User: The target is a DRBM domain-containing protein from Amanita muscaria.

Target sequence: MSSQDQQQNQAQQVEHNRMWLNNFVQGRQLGNITYNDEENLQEQTWTATVQLNGTNIGTGQAGSKKGARENAAREGLAFLQSQHGN

Starting nanobody, numbered sequentially: EVQLVESGGGLVQPGGSLRLSCAASGRLSGITNMGWYRQAPGKGRELVAGITVRIDSAGYADSVKGRFTISRDNAKNTLYLQMNSLRPEDTAVYYCAFLKALGGGYPGDYEVYWGQGTLVTVSS

Expert: All structures and binding outcomes here are computed predictions, not measurements.

User: In the binder, Ser57 hydrogen-bonds through its backbone to target Asn56, and Leu99 rests against target Glu75 and Phe79. Is S57G+L99A a stronger or weaker binder than the starting baseline?

Expert: Weaker, by prediction, with no reliable pose. Alanine may cover too little of the target helix, but glycine could also loosen CDR2.

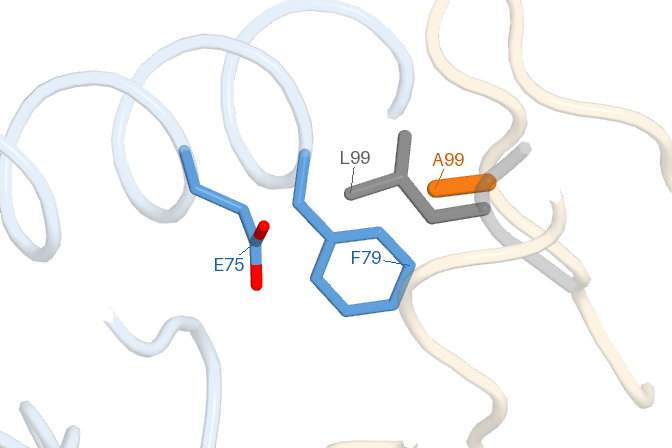
L99A beside target Glu75 and Phe79, with the old side chain gray, the new one orange and target residues blue. Dashes in these pictures mark polar contacts in a single prediction; the description keeps to bonds found in a majority of the models.

User: Does L99R, replacing that same leucine alone, compromise recognition?

Expert: Yes, predicted recognition suffers, and the placement becomes uncertain. Arginine could pair with target Glu75, but its charge probably suits the greasy surface around Phe79 poorly.

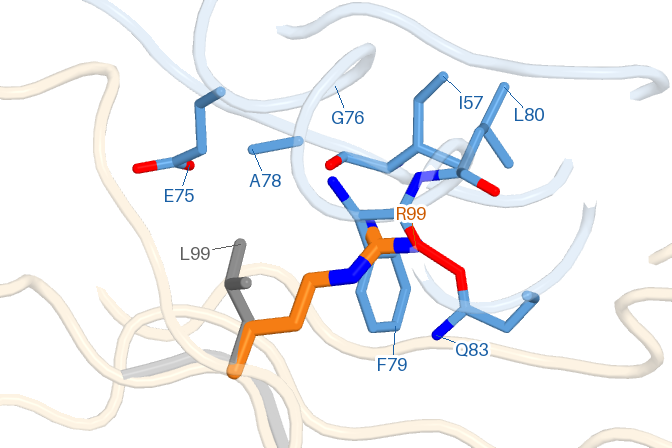
L99R laid onto the earlier pose, near target Glu75, Ala78 and Phe79.

User: Binder Gly59 grazes target Gly54, Thr55 and Asn56. Does G59E reduce affinity?

Expert: Yes, it reduces predicted affinity, and no convincing complex forms. Glutamate may be too bulky or too charged so close to the target backbone.

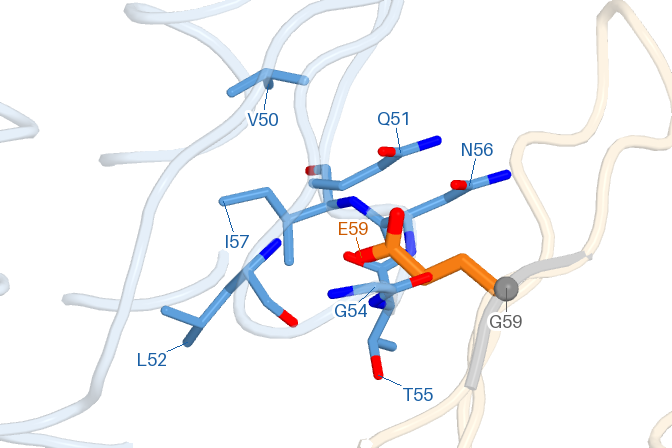
G59E laid onto the earlier pose, near target Gly54, Thr55 and Asn56.

User: Binder Thr52 lies against target Asn56, Gly58 and Thr59. Can I order T52L without worrying about losing binding?

Expert: Yes, binding is predicted to improve, making this the baseline. Leu52 meets target Asn56, Ile57 and Gly58, plausibly covering that strand better with its nonpolar side chain. Binder Tyr37 gains a hydrogen bond to the target's Phe79 backbone. In exchange, binder Arg54 loses its hydrogen bond to Thr59 and its packing against Gln61, and binder Ile55 eases off Thr49.

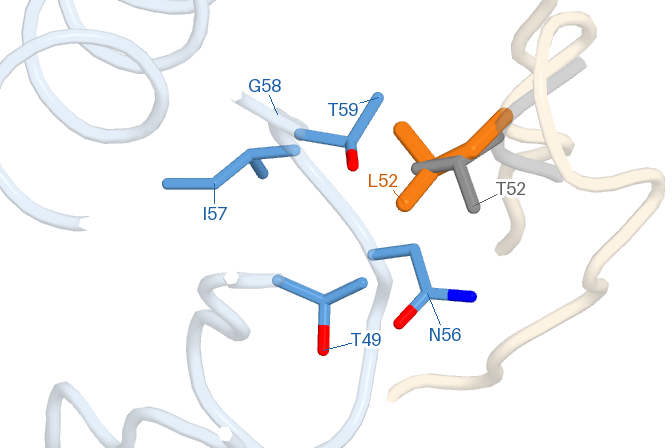
T52L beside target Asn56, Ile57, Gly58 and Thr59.

User: Binder Leu52 now covers that strand, Gly59 skims target Gly54 to Asn56, and Leu99 meets target Ala78 and Phe79. Which way does binding move with L52K+G59A+L99M?

Expert: Sharply downward in the prediction, with no dependable pose. Lysine puts charge where leucine packed, though either accompanying mutation could contribute.

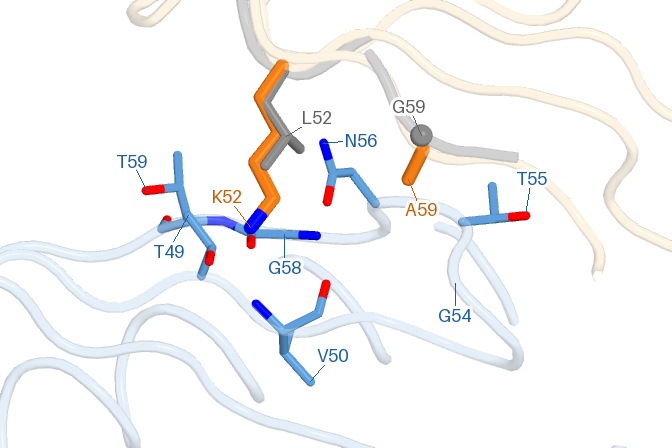
L52K and G59A laid onto the earlier pose, near target Thr49, Thr55 and Asn56.

User: Binder Asn33 hydrogen-bonds to the target's Ile57 backbone and touches Glu75 and Phe79, while Leu99 sits against Ala78 and Phe79. Does N33D+L99Q strengthen the hold?

Expert: No, predicted binding is far weaker, and the docking is unresolved. Aspartate loses the amide donor and may repel target Glu75, while glutamine makes a nonpolar contact polar.

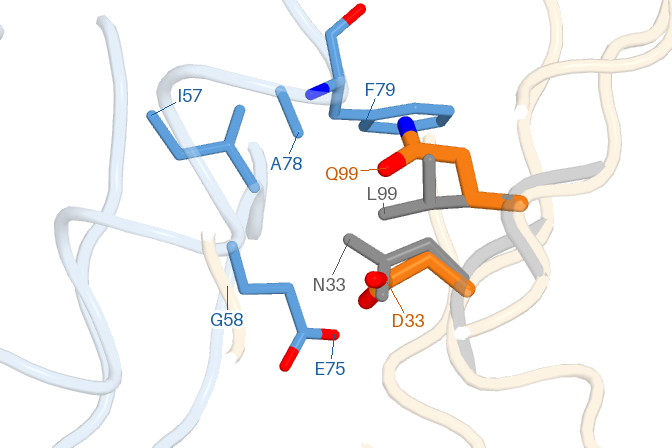
N33D and L99Q laid onto the earlier pose, near target Ile57, Glu75 and Phe79.

User: Binder Ala58 only brushes target Asn56. Is the A58M candidate stronger or weaker?

Expert: Much weaker, as modelled, with no settled pose. So light a contact explains little; methionine may crowd the interface or reshape CDR2.

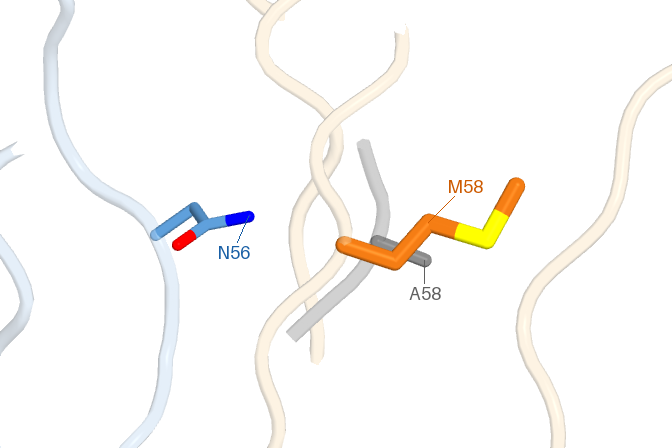
A58M laid onto the earlier pose, near target Asn56.

User: Binder Asn33 bonds to the target's Ile57 backbone, Ser57 bonds to Asn56, and Tyr106 bonds to the Thr59 backbone while touching Gly60 and Asn71. Does N33Q+S57A+Y106R compromise recognition?

Expert: Yes, severely in the prediction, leaving no trustworthy pose. All three mutations alter hydrogen-bonding side chains, so the cause cannot be singled out.

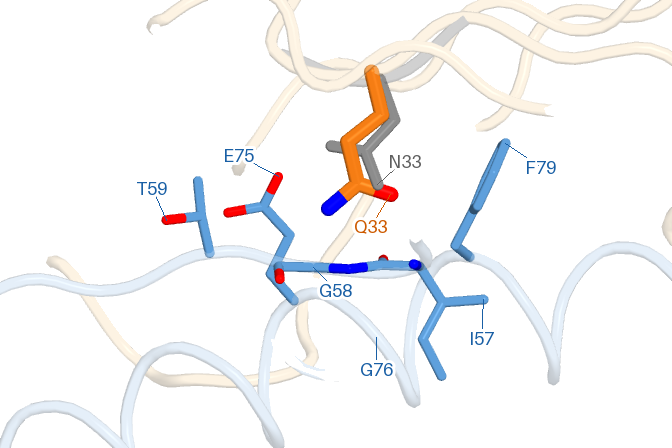
N33Q laid onto the earlier pose, near target Ile57, Glu75 and Phe79.

User: Binder Gly50 and Gly59 skim target Thr55 and Asn56, and Leu52 covers Asn56 to Gly58. Does G50D+L52E+G59L reduce affinity?

Expert: Yes, computed affinity falls steeply, and the binder finds no clear seat. Two acids and added bulk probably obstruct its close approach to the strand.

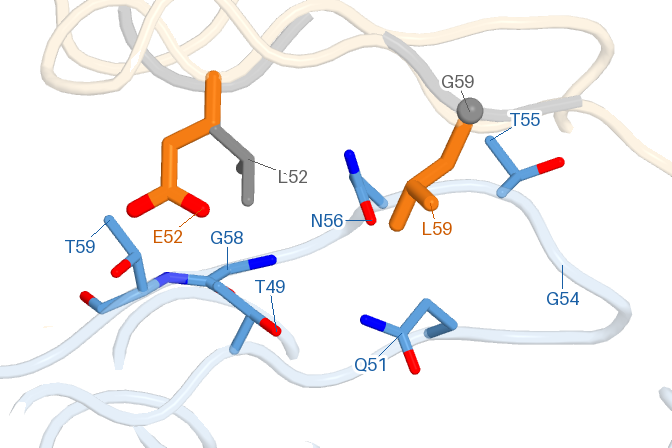
L52E and G59L laid onto the earlier pose, near target Thr49, Thr55 and Asn56.

User: Binder Asn33 and Leu99 share target Phe79, with Asn33 also bonding to the Ile57 backbone, and Gly59 grazes Thr55. Can I safely order N33L+G59H+L99F?

Expert: No, binding is expected to drop heavily, and the pose is unreliable. Leucine cannot make asparagine's side-chain hydrogen bond, and two new rings may crowd the interface.

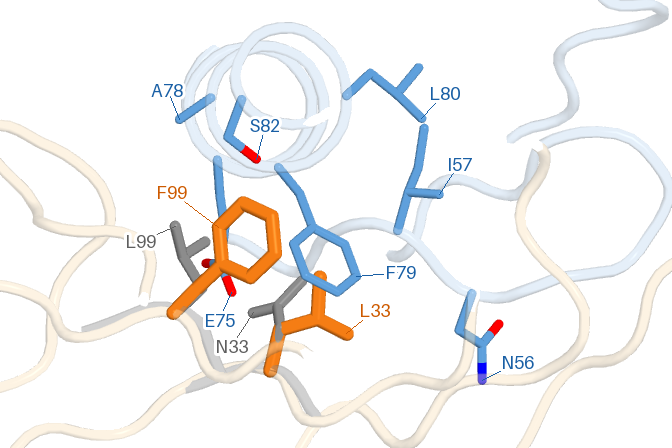
N33L and L99F laid onto the earlier pose, near target Ile57, Ala78 and Phe79.

User: Binder Thr32 brushes target Glu75, and Tyr110 lies along Arg74, Glu75 and Ala78. Which direction does T32I+Y110F take binding?

Expert: Far downward, by prediction, without a credible pose. Both mutations remove a hydroxyl near charged target residues, but the contacts do not explain so large a loss.

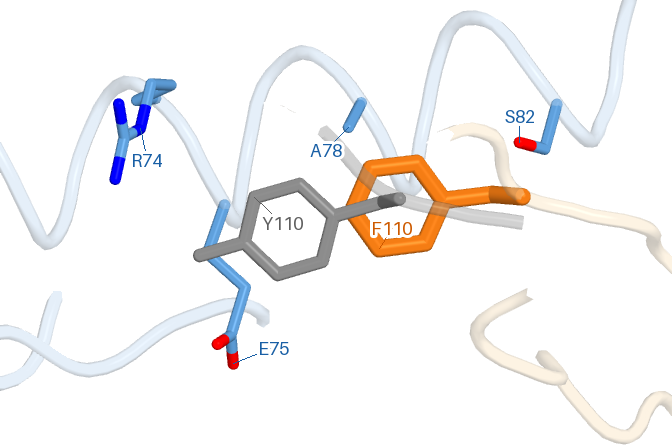
Y110F beside target Arg74, Glu75 and Ala78.

User: Binder Leu52 rests on target Asn56, Ile57 and Gly58. Does L52F strengthen the hold?

Expert: No, modelled binding weakens greatly, with no firm placement. Since leucine improves on threonine, this spot seems to favor moderate nonpolar bulk, with a rigid ring fitting poorly.

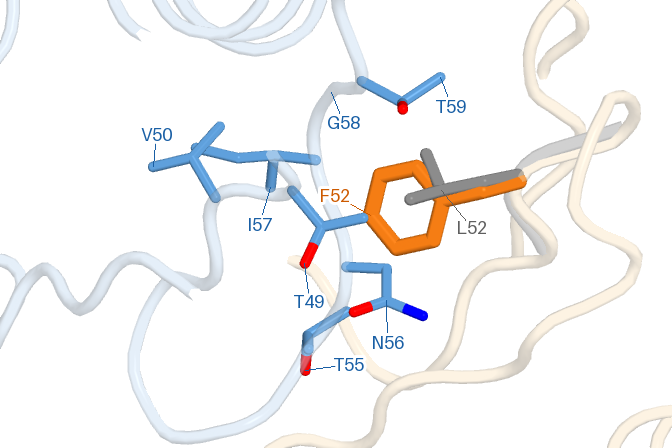
L52F laid onto the earlier pose, near target Asn56, Ile57 and Gly58.

User: Binder Arg54 leans on target Thr59, and the backbone of Gly108 hydrogen-bonds to target Arg74. Is R54A+G108T stronger or weaker?

Expert: Far weaker in the prediction, and its position is undetermined. Alanine gives up arginine's reach, while threonine may disfavor the CDR3 bend that glycine allows.

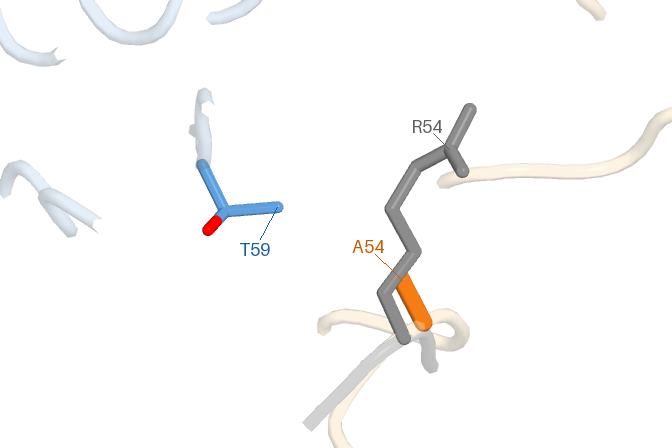
R54A beside target Thr59.

User: Binder Thr32 grazes target Glu75, Leu99 meets Ala78 and Phe79, and Tyr110 spans Arg74, Glu75 and Ala78. Does T32Y+L99M+Y110G compromise recognition?

Expert: Yes, predicted recognition deteriorates badly, and no clear complex emerges. Stripping the ring from position 110 probably uncovers the target helix, though the other mutations may matter too.

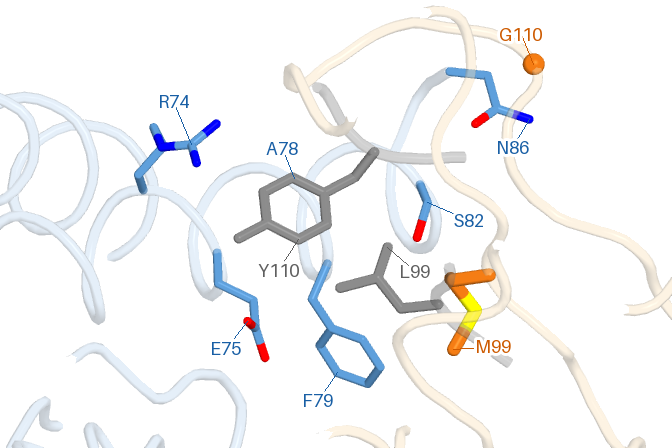
L99M and Y110G near target Arg74, Glu75, Ala78 and Phe79.

User: Binder Thr32 lightly contacts target Glu75, as Ile55 does target Thr49 and Thr59. Does T32V+I55L reduce affinity?

Expert: No, it raises predicted affinity and becomes the baseline. Val32 sits against target Glu75, and Leu55 against Thr47 and Thr59. Similar-sized side chains apparently turn glancing contacts into closer packing, though neither earns the credit alone.

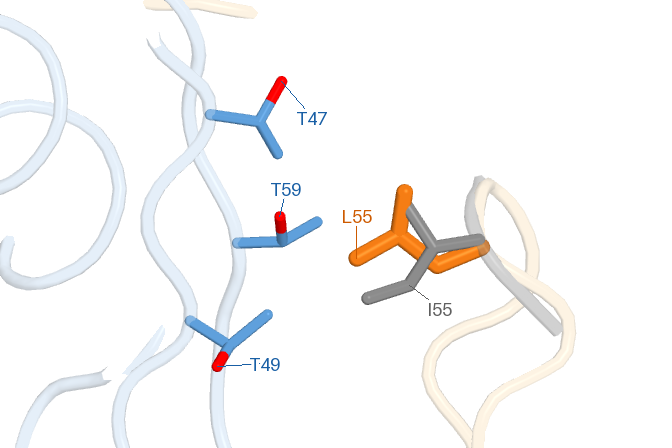
I55L beside target Thr47, Thr49 and Thr59.

User: Binder Ser57 hydrogen-bonds to target Asn56, Pro107 touches Arg74, and Val112 touches Ser82. Can I order S57T+P107D+V112G without losing binding?

Expert: Yes, predicted binding improves greatly, so this is the new baseline. All three positions now make only faint contact, which does not explain the gain. Elsewhere, binder Ala97 meets target Gln83, and Tyr106 bonds to the target's Gln61 backbone. Perhaps CDR3 settles more comfortably; Asp107 forms no modelled salt bridge with Arg74.

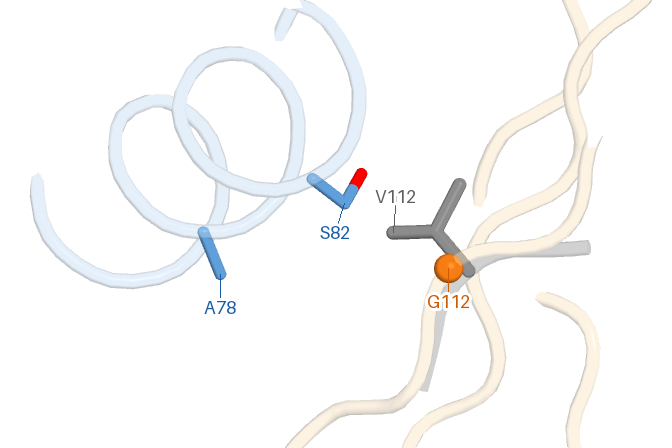
V112G beside target Ala78 and Ser82.

User: Binder Arg54 now touches target Thr59 and forms a salt bridge with Glu75. Tyr106 meets Gly60 and Asn71 and hydrogen-bonds with Gln61 and Arg74. Which way does R54V+Y106R move binding?

Expert: Downward, by prediction. Val54 has no steady contact, Arg106 only grazes target Arg74, and binder Gly108 loses its bond to that residue. Losing the salt bridge and ring packing probably hurts, as may bringing two arginines together.

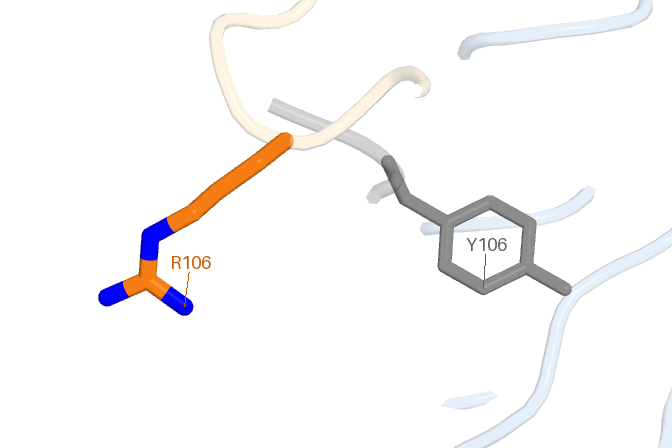
Y106R with the old binder laid onto the new pose, and no target residue close enough to be drawn.

User: Binder Leu52 covers target Thr49 and Asn56 to Gly58, Arg54 pairs with Glu75, and Tyr113 brushes Gln83. Does L52F+R54S+Y113W strengthen the hold?

Expert: No, it is predicted to be far weaker, with no believable pose. L52F is already unfavorable alone, and serine cannot keep the salt bridge. Tryptophan's share is unknown.

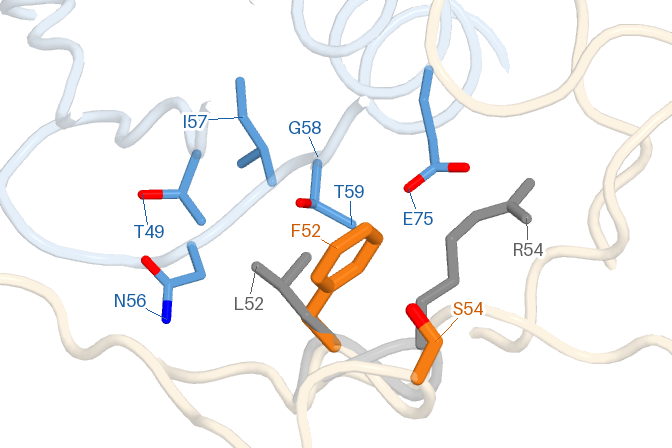
L52F and R54S laid onto the earlier pose, near target Asn56, Thr59 and Glu75.

User: Binder Asn33 bonds to the target's Ile57 backbone, Tyr106 touches Gly60, Gln61, Asn71 and Arg74, and Gly108 bonds to Arg74. Is N33Y+Y106S+G108P stronger or weaker?

Expert: Much weaker, as computed, with no stable placement. Tyrosine may crowd position 33, serine removes a packing ring, and proline restricts the loop's backbone.

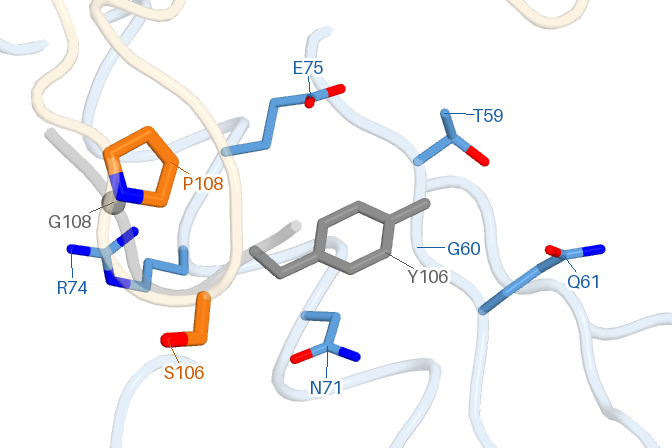
Y106S and G108P laid onto the earlier pose, near target Gln61, Asn71 and Arg74.

User: Which design comes out best, and what does this target want?

Expert: The best carries T32V+T52L+I55L+S57T+P107D+V112G, with a confident modelled interface and far better predicted binding than the start.

Final sequence: EVQLVESGGGLVQPGGSLRLSCAASGRLSGIVNMGWYRQAPGKGRELVAGILVRLDTAGYADSVKGRFTISRDNAKNTLYLQMNSLRPEDTAVYYCAFLKALGGGYDGDYEGYWGQGTLVTVSS

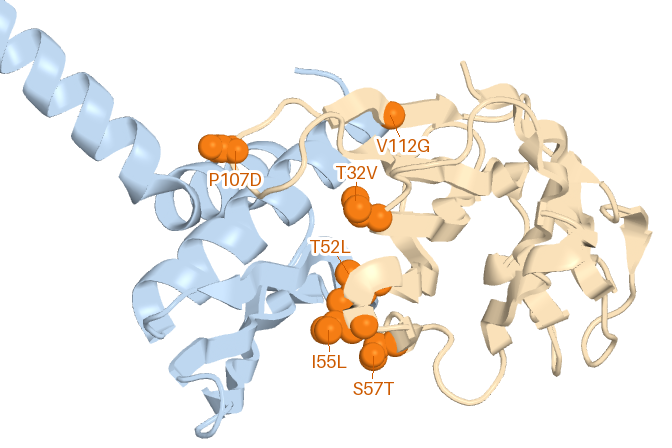
The final complex, with the target pale blue, the binder pale orange and the side chains that differ from the start as orange spheres.

Along the target's strands, the predictions favor medium nonpolar side chains: binder Leu52 over Asn56 to Gly58 and, less certainly, Leu55 against Thr47 and Thr59. Binder Asn33 supplies an amide for the Ile57 backbone, while the backbones of binder Tyr60, Ala61 and Asp62 bond to target Gly54, Thr55 and Asn53.

On the target's helix, they favor nonpolar cover from binder Leu47 and Leu99 at Phe79, and Val32 and positively charged Arg54 beside Glu75. Binder Tyr106 and Tyr110 provide aromatic packing, and flexible Gly108 bonds to Arg74. Thr57, Asp107 and Gly112 are supported only as a set.

Single mutations argue against phenylalanine at binder position 52, methionine at 58, glutamate at 59 and arginine at 99. Replacing binder Asn33, Arg54, Tyr106, Gly108 or Tyr110 also looks unfavorable in the predictions, though that evidence comes only from combined mutations.